A binder at this site on a YjbQ family protein faces a chemically mixed surface. A helix sets small hydrophobic side chains among charges of both signs, with strands and polar loops alongside. The problem is to cover the nonpolar parts without leaving buried polar groups short of partners.

Target sequence: MTTTMPITLELQTQSAKEVVDITARVEALIGGASGGSCHLFLRQTTAGLMVVTNETGVPEDIMDILQTLTPPIAFRHDSRAHVAAHFLSALVGPSVHVPVRDGKLALGEFQRIVLMEFEGPRRREVEMRLLADA

Starting nanobody (VHH): QVQLQESGGGLVQPGGSLRLSCAASGFTFSDYFMYWVRQAPGEGREWVSVILPDGDEKYYADSVKGRFTIARDNVKNTLYLLMDSLKSDDTAVYYCAAKYPDPYYPPKRLHWGQGTQVTVSS

In silico complex, binder last:
């Protein structure tokens, strides 16, 4: 049993800045797939996808560190916060690719797939494709 | 000892409806991903639907979207599939399956029920 069709994960973020662990959702959708590659693509430009550690507090520390990367320079756009969200989205990127082995995501012990919300609360759409080996 | 027992299958005419049930025991039902999977004669197994532990997140194969509804009752340890607008292409053995959602630890496989036959014919 494998899922090879694209599936859209719809997520509702709850805060202006937020780290949302989506690993369980992705794991549910690979089911019992024996092998292949899981591809995730976020369809919005004010959030990003990352693989980060699950150590308590560290994902939130990473969010805080990311927020320090928007220097106080003059922007052409009226809203500095909006441009900063677009910058962080571009920097982090919209996609992750994770191998699938033996019915699970082949993540390391501490790895989680997270959506990084930079301009919430908002509905976010993550496209998932499972490219099975056979 | 994970145990899954499907029921509610039968013969139905095109356009009809059925409700499948899957009684679960031998594990903490509310912690598991629950699946419906079907197998038509001469075909491989086809994923139909998944529902996550809290029951709020549900996903469907395109072939059944809008016609089938997955639900779970974590008090009664029962998984459901409500099937409406049935078509001849829905004829299959329907299996309940369960998976523990922990991507860190040793490989996990699906635990399967015995299946219940659904036949859609005029």
């Amino acid at each position: 049993m494998t899922t090879t069709m694209p599936i859209t994960l719809e997520l509702q973020t709850q805060s202006a800045k937020e780290v949302v662990d989506i690993t369980a959702r992705v794991e549910a959708l690979i089911g019992g797939a024996s092998g292949g590659s899981c591809h995730l693509f976020l369809r919005q430009t004010t959030a990003g996808l990352m693989v980060v550690t699950n150590e308590t507090g560290v994902p939130e520390d990473i969010m805080d560190i990311l927020q320090t990367l928007t220097p106080p320079i003059a922007f052409r756009h009226d809203s500095r916060a909006h441009v900063a969200a677009h910058f962080l989205s571009a920097l982090v990127g919209p996609s992750v690719h994770v191998p699938v082995r033996d019915g699970k995501l082949a993540l390391g012990e501490f790895q989680r797939i997270v959506l990084m919300e930079f301009e919430g609360p908002r509905r976010r759409e993550v496209e998932m494709r499972l490219l099975a080996d056979a | 000892q994970v145990q899954l027992q499907e029921s509610g299958g039968g013969l139905v005419q095109p356009g009809g409806s059925l409700r499948l049930s899957c009684a679960a025991s031998g594990f903490t039902f509310s912690d598991y991903f629950m699946y419906w999977v079907r197998q038509a004669p001469g075909e491989g197994r086809e994923w139909v639907s998944v529902i996550l532990p809290d029951g709020d997140e549900k996903y469907y194969a395109d072939s059944v979207k809008g016609r089938f509804t997955i639900a779970r009752d974590n008090v009664k340890n029962t998984l459901y599939l409500l099937m409406d607008s049935l078509k001849s292409d829905d004829t299959a053995v329907y299996y309940c399956a369960a998976k523990y959602p922990d991507p860190y630890y040793p490989p996990k496989r699906l635990h399967w029920g015995q299946g219940t036959q659904v036949t859609v014919s005029s």

All structures and binding outcomes here are computed predictions, not measurements. Each variant is built on the current lead, initially the starting nanobody, and ranked against it. Numbering is sequential along each chain and follows no antibody scheme.

## Pro103→Ile

Consider Pro103→Ile in CDR3, where the proline only grazes target Glu27, Lys104, Leu105, Leu107 and Arg112. Predicted binding is about the same, and the lead stays. Isoleucine rests against target Thr23, Glu27 and Arg112, and its backbone hydrogen-bonds to Lys104, but these added contacts bring no clear benefit.

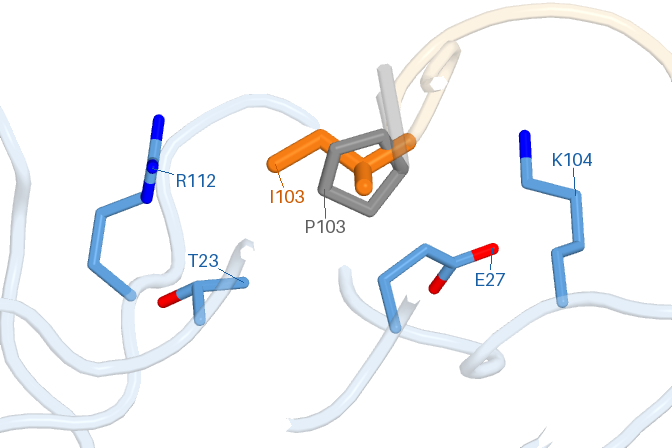
Pro103→Ile, with the old side chain gray, the new one orange, and target Thr23, Glu27, Lys104 and Arg112 blue. Throughout, dashed lines are the polar contacts of just the one model drawn; the text follows the consensus of the predictions, so the two can differ.

## Pro103→Thr

The Pro103→Thr variant puts a small polar residue at the same lightly engaged position. It is expected to bind on par with the current lead and is not kept. Threonine merely brushes target Glu27, Lys104, Leu105 and Arg112, which suggests that the proline ring is dispensable.

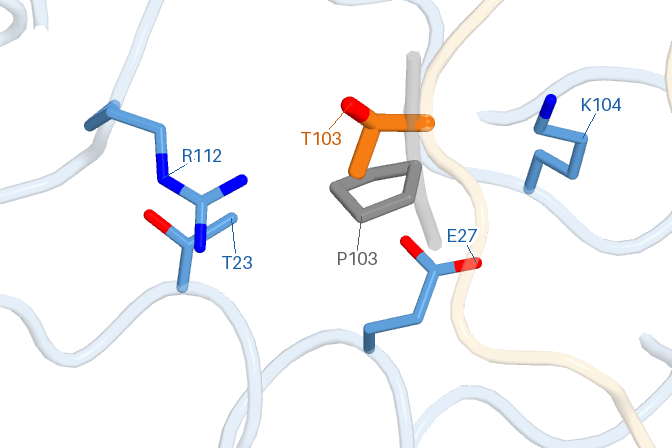
Pro103→Thr beside target Thr23, Glu27, Lys104 and Arg112.

## Pro106→Ile

A quick pass on Pro106→Ile, at a CDR3 residue that skims target Lys104: it seems binding-neutral in the prediction and is set aside. Isoleucine sits more fully against that lysine, and binder Lys108 gains a backbone-to-backbone hydrogen bond with target Asp102. Lost loop rigidity may offset these gains.

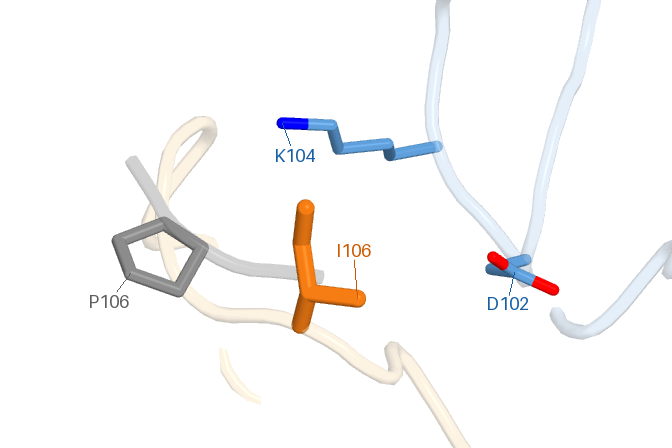
Pro106→Ile with target Asp102 and Lys104.

## Glu57→Asp

Consider Glu57→Asp in CDR2, where the glutamate lies against target Arg25 and forms a salt bridge with it. Predicted binding improves, making this the current lead. Aspartate keeps the salt bridge, though the packing drops away in this model. With one fewer methylene, it may give up less freedom to hold the same charge pair.

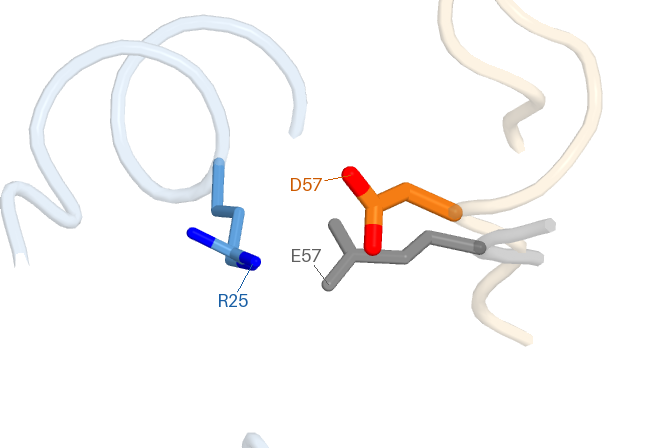
Glu57→Asp with target Arg25.

## Tyr59→Asn and Pro103→Gly

This variant combines Tyr59→Asn in CDR2 with Pro103→Gly. The tyrosine covers target Leu9, Arg25 and Leu29, while the proline just reaches target Lys104. Binding is expected to be far weaker, and both substitutions are dropped. The binder cannot be placed reliably, so its contacts are unknown. Losing an aromatic ring over two leucines is a plausible cause, but glycine could also loosen CDR3.

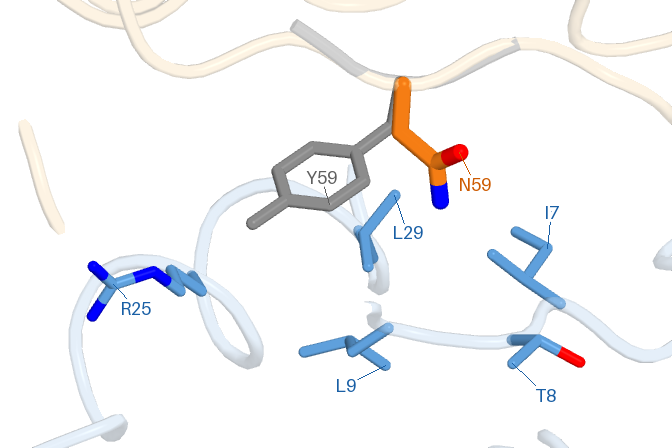
Tyr59→Asn, overlaid on the earlier design's pose, with target Ile7, Thr8, Leu9, Arg25 and Leu29.

## Pro103→Leu

A quick look at Pro103→Leu, again replacing the proline that grazes target Lys104: modelled binding hardly moves, and the lead stands. Leucine finds no consistent partner on the target. As with isoleucine, extra hydrophobicity here appears insufficient by itself.

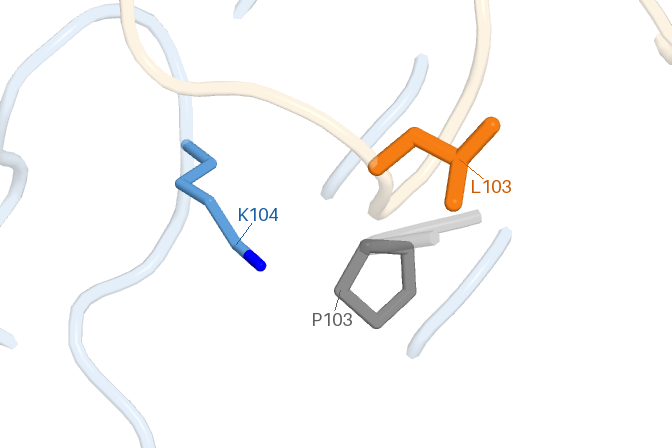
Pro103→Leu near target Lys104.

## Lys99→Ile and Leu110→Gly

Consider Lys99→Ile with Leu110→Gly, both in CDR3. The lysine forms a salt bridge with target Glu27 and hydrogen-bonds to the backbone of target Gly31 and Gly103, while the leucine leans on target Gly32. Predicted binding falls sharply, so the pair is rejected. No dependable pose emerges. Isoleucine's side chain cannot donate hydrogen bonds and glycine offers little to pack with, so either loss could contribute.

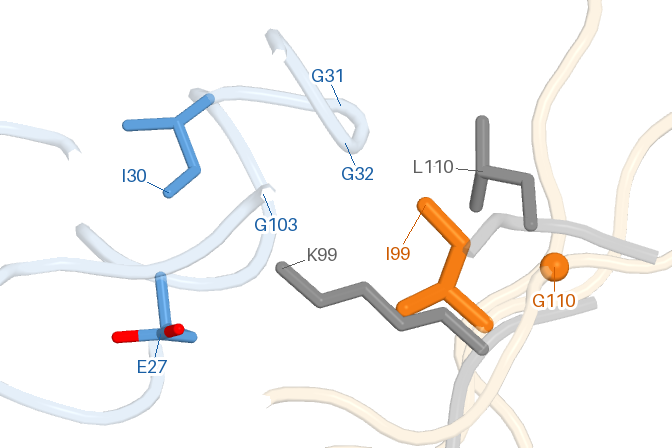
Lys99→Ile and Leu110→Gly with target Glu27, Ile30, Gly31, Gly32 and Gly103.

## Pro103→Trp and Leu110→Ile

The Pro103→Trp and Leu110→Ile variant alters a faint contact with target Lys104 and a firmer one with target Gly32, respectively. It is predicted to bind more strongly and becomes the current lead.

Tryptophan spreads across target Thr23, Ala24, Glu27, Leu107 and Arg112, whereas isoleucine only skims target Met1 and Gly32. Binder Tyr35 and Val37 also pick up target Met1, and binder Trp47 meets target Thr3. The broad indole may help, as may the closer fit to the target's N-terminus, but neither substitution can be credited alone.

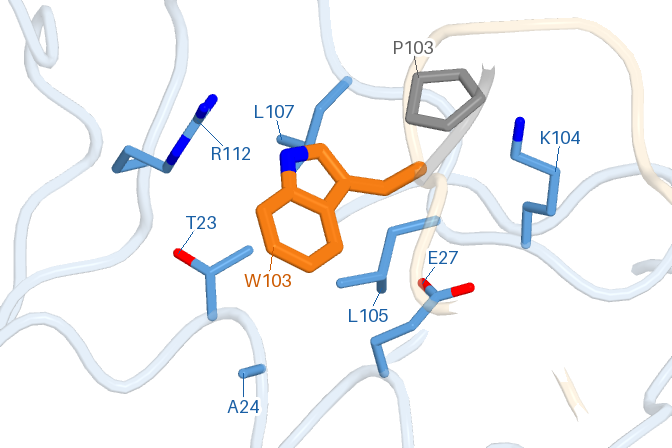
Pro103→Trp, with the old binder overlaid on the new pose, among target Thr23, Ala24, Glu27, Lys104, Leu105, Leu107 and Arg112.

## Lys99→His

A quick pass on Lys99→His, replacing the side chain that pairs with target Glu27 and hydrogen-bonds to the target backbone at Glu27, Gly31 and Gly103: it seems to hurt predicted binding badly. The lead is retained, and the variant has no trustworthy bound arrangement. Histidine is shorter and mostly uncharged, so, like isoleucine, it probably cannot replace an ammonium group reaching several carbonyls.

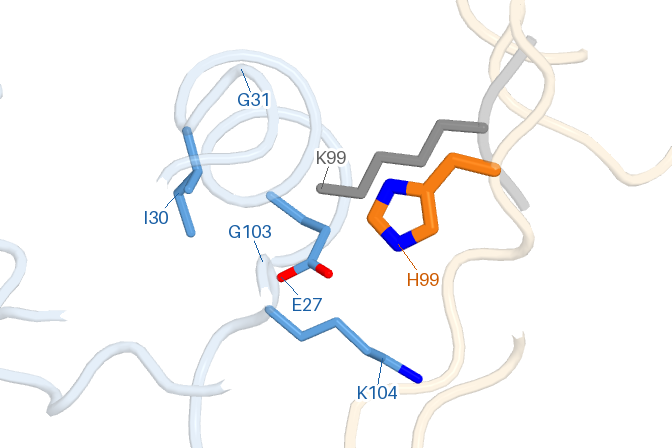
Lys99→His with target Glu27, Ile30, Gly31, Gly103 and Lys104.

## Tyr105→Pro

Consider Tyr105→Pro, at a CDR3 residue whose backbone hydrogen-bonds to target Lys104. Computed binding stays about level, and the lead is unchanged. Proline keeps only a glancing contact with that lysine, and binder Lys99 loses its packing against target Gly31. The tolerance suggests that the tyrosine ring contributes little.

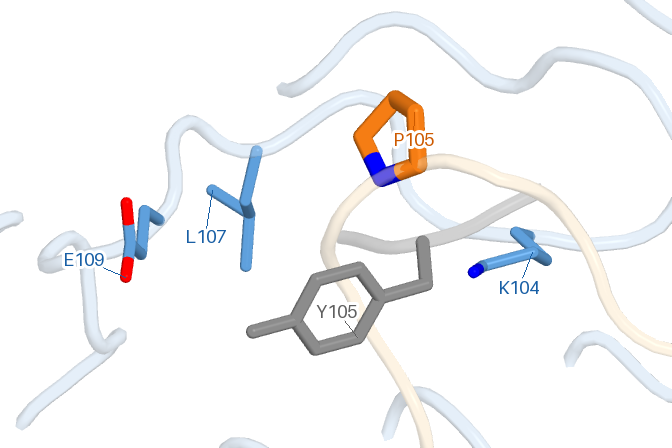
Tyr105→Pro with target Lys104, Leu107 and Glu109.

## Val50→Met

The Val50→Met variant lengthens a CDR2 side chain in light contact with target Ala28 and Leu29. It is expected to bind far more weakly and is discarded. Its placement is too uncertain to read contacts from. The valine probably occupies a tight space against the helix, with little room for methionine.

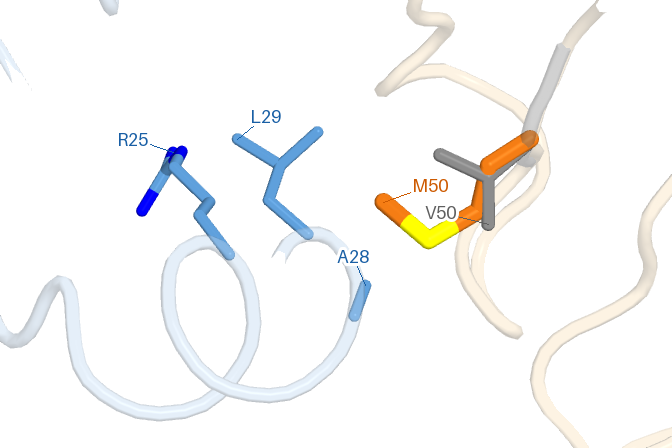
Val50→Met, overlaid on the earlier design's pose, with target Arg25, Ala28 and Leu29.

## Tyr105→Gly

A quick look at Tyr105→Gly, which strips the ring from a residue bonded through its backbone to target Lys104: it seems to help predicted binding and is carried forward. Glycine preserves the hydrogen bond, and the backbone of binder Pro106 also bonds to that lysine, though binder Pro107 stops packing against it. Glycine may allow a loop shape less accessible to tyrosine or proline.

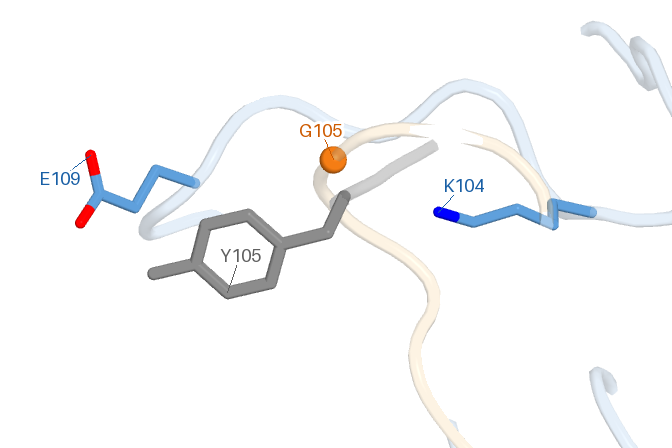
Tyr105→Gly with target Lys104 and Glu109.

## Tyr35→Thr and Tyr59→Asn

Consider Tyr35→Thr in CDR1 together with Tyr59→Asn. The first tyrosine contacts target Met1, Ala28 and Gly31 and hydrogen-bonds to the Ala28 backbone, while the second lies on target Ile7 and Leu29. Modelled binding is much worse, and neither substitution is kept. The complex has no reliable geometry. Small polar residues probably cannot fill the space these rings leave, although the share of each is unresolved.

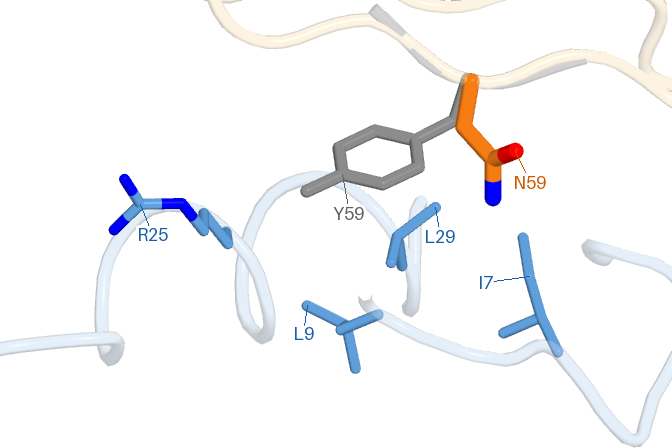
Tyr59→Asn, overlaid on the earlier design's pose, with target Ile7, Leu9, Arg25 and Leu29.

## Pro101→Ala

The Pro101→Ala variant changes a CDR3 residue with no persistent target contact. It is expected to bind more strongly and takes over as the current lead. Alanine has no lasting contact either, but target Lys104 gains a salt bridge with binder Asp102 and loses its hydrogen bond to binder Pro106. The benefit is presumably indirect, through loop shape.

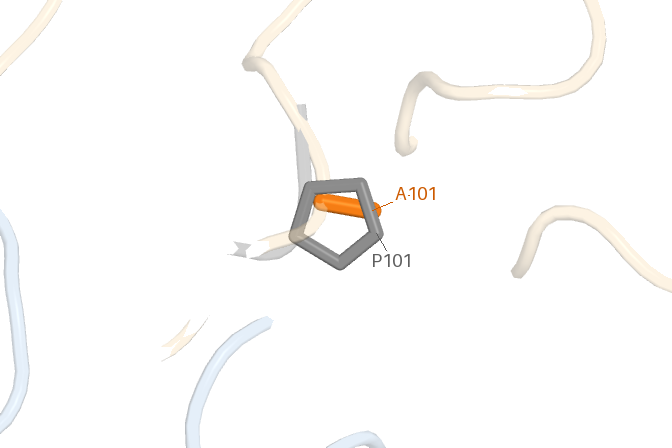
Pro101→Ala, with no target residue close enough to draw.

## Asp102→Lys and Trp103→Ile

A quick pass on Asp102→Lys with Trp103→Ile, where the aspartate pairs with target Lys104 and the tryptophan covers target Thr23, Ala24, Glu27 and Arg112: the combination seems to help computed binding, and both are kept.

Both new residues hydrogen-bond through their backbones to target Lys104, and isoleucine still meets target Thr23 and Glu27. Binder Tyr104 gains contact with target Phe110 and a hydrogen bond to the backbone of target Gln111, while binder Pro107 settles back against target Lys104. Binder Tyr104 and Gly105 lose their backbone bonds to that lysine, and the salt bridges from binder positions 99 and 102 disappear. The loop appears to reseat, an effect that cannot be assigned to either substitution alone.

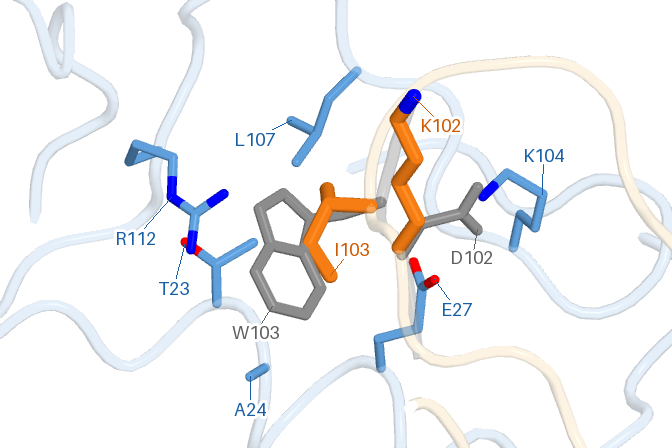
Trp103→Ile and Asp102→Lys with target Thr23, Ala24, Glu27, Lys104, Leu107 and Arg112.

## What the predictions favor

The best design carries Glu57→Asp, Pro101→Ala, Asp102→Lys, Pro103→Ile, Tyr105→Gly and Leu110→Ile. It ranks far above the start, with a confidently predicted interface.

Final sequence: QVQLQESGGGLVQPGGSLRLSCAASGFTFSDYFMYWVRQAPGEGREWVSVILPDGDDKYYADSVKGRFTIARDNVKNTLYLLMDSLKSDDTAVYYCAAKYAKIYGPPKRIHWGQGTQVTVSS

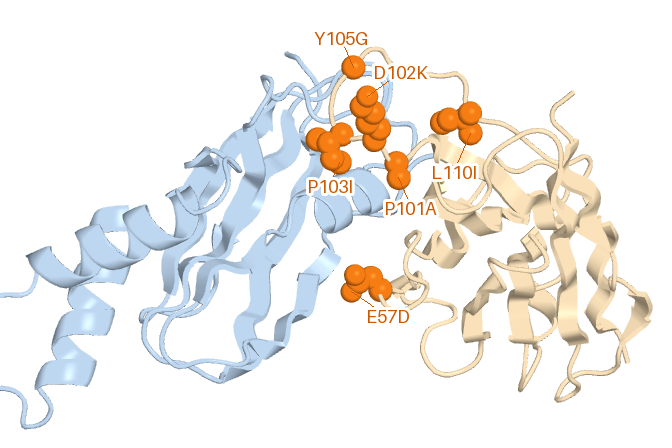
The final complex, with the target pale blue, the binder pale orange, and side chains that differ from the start as orange spheres.

The predictions favor an aromatic and aliphatic face over the target's helix and neighboring strand, supplied by binder Phe33, Tyr35, Trp47, Leu52 and Tyr59, with a compact valine at 50. They prefer a short acid at binder position 57 for target Arg25, and lysine at 99, whose hydrogen bonds to the target backbone persist even when its salt bridge goes. Binder Val37, Ile110 and Trp112 gather around target Met1.

In CDR3, they favor alanine at 101 and glycine at 105, backbone hydrogen bonds to target Lys104, and binder Tyr104 lying along target Gly108 to Phe110. Binder position 103 accepts varied side chains, with gains seen only alongside another substitution. The changes to avoid are a longer side chain at 50, replacement of Lys99 and, on the evidence of paired substitutions only, small polar residues in place of Tyr35 and Tyr59.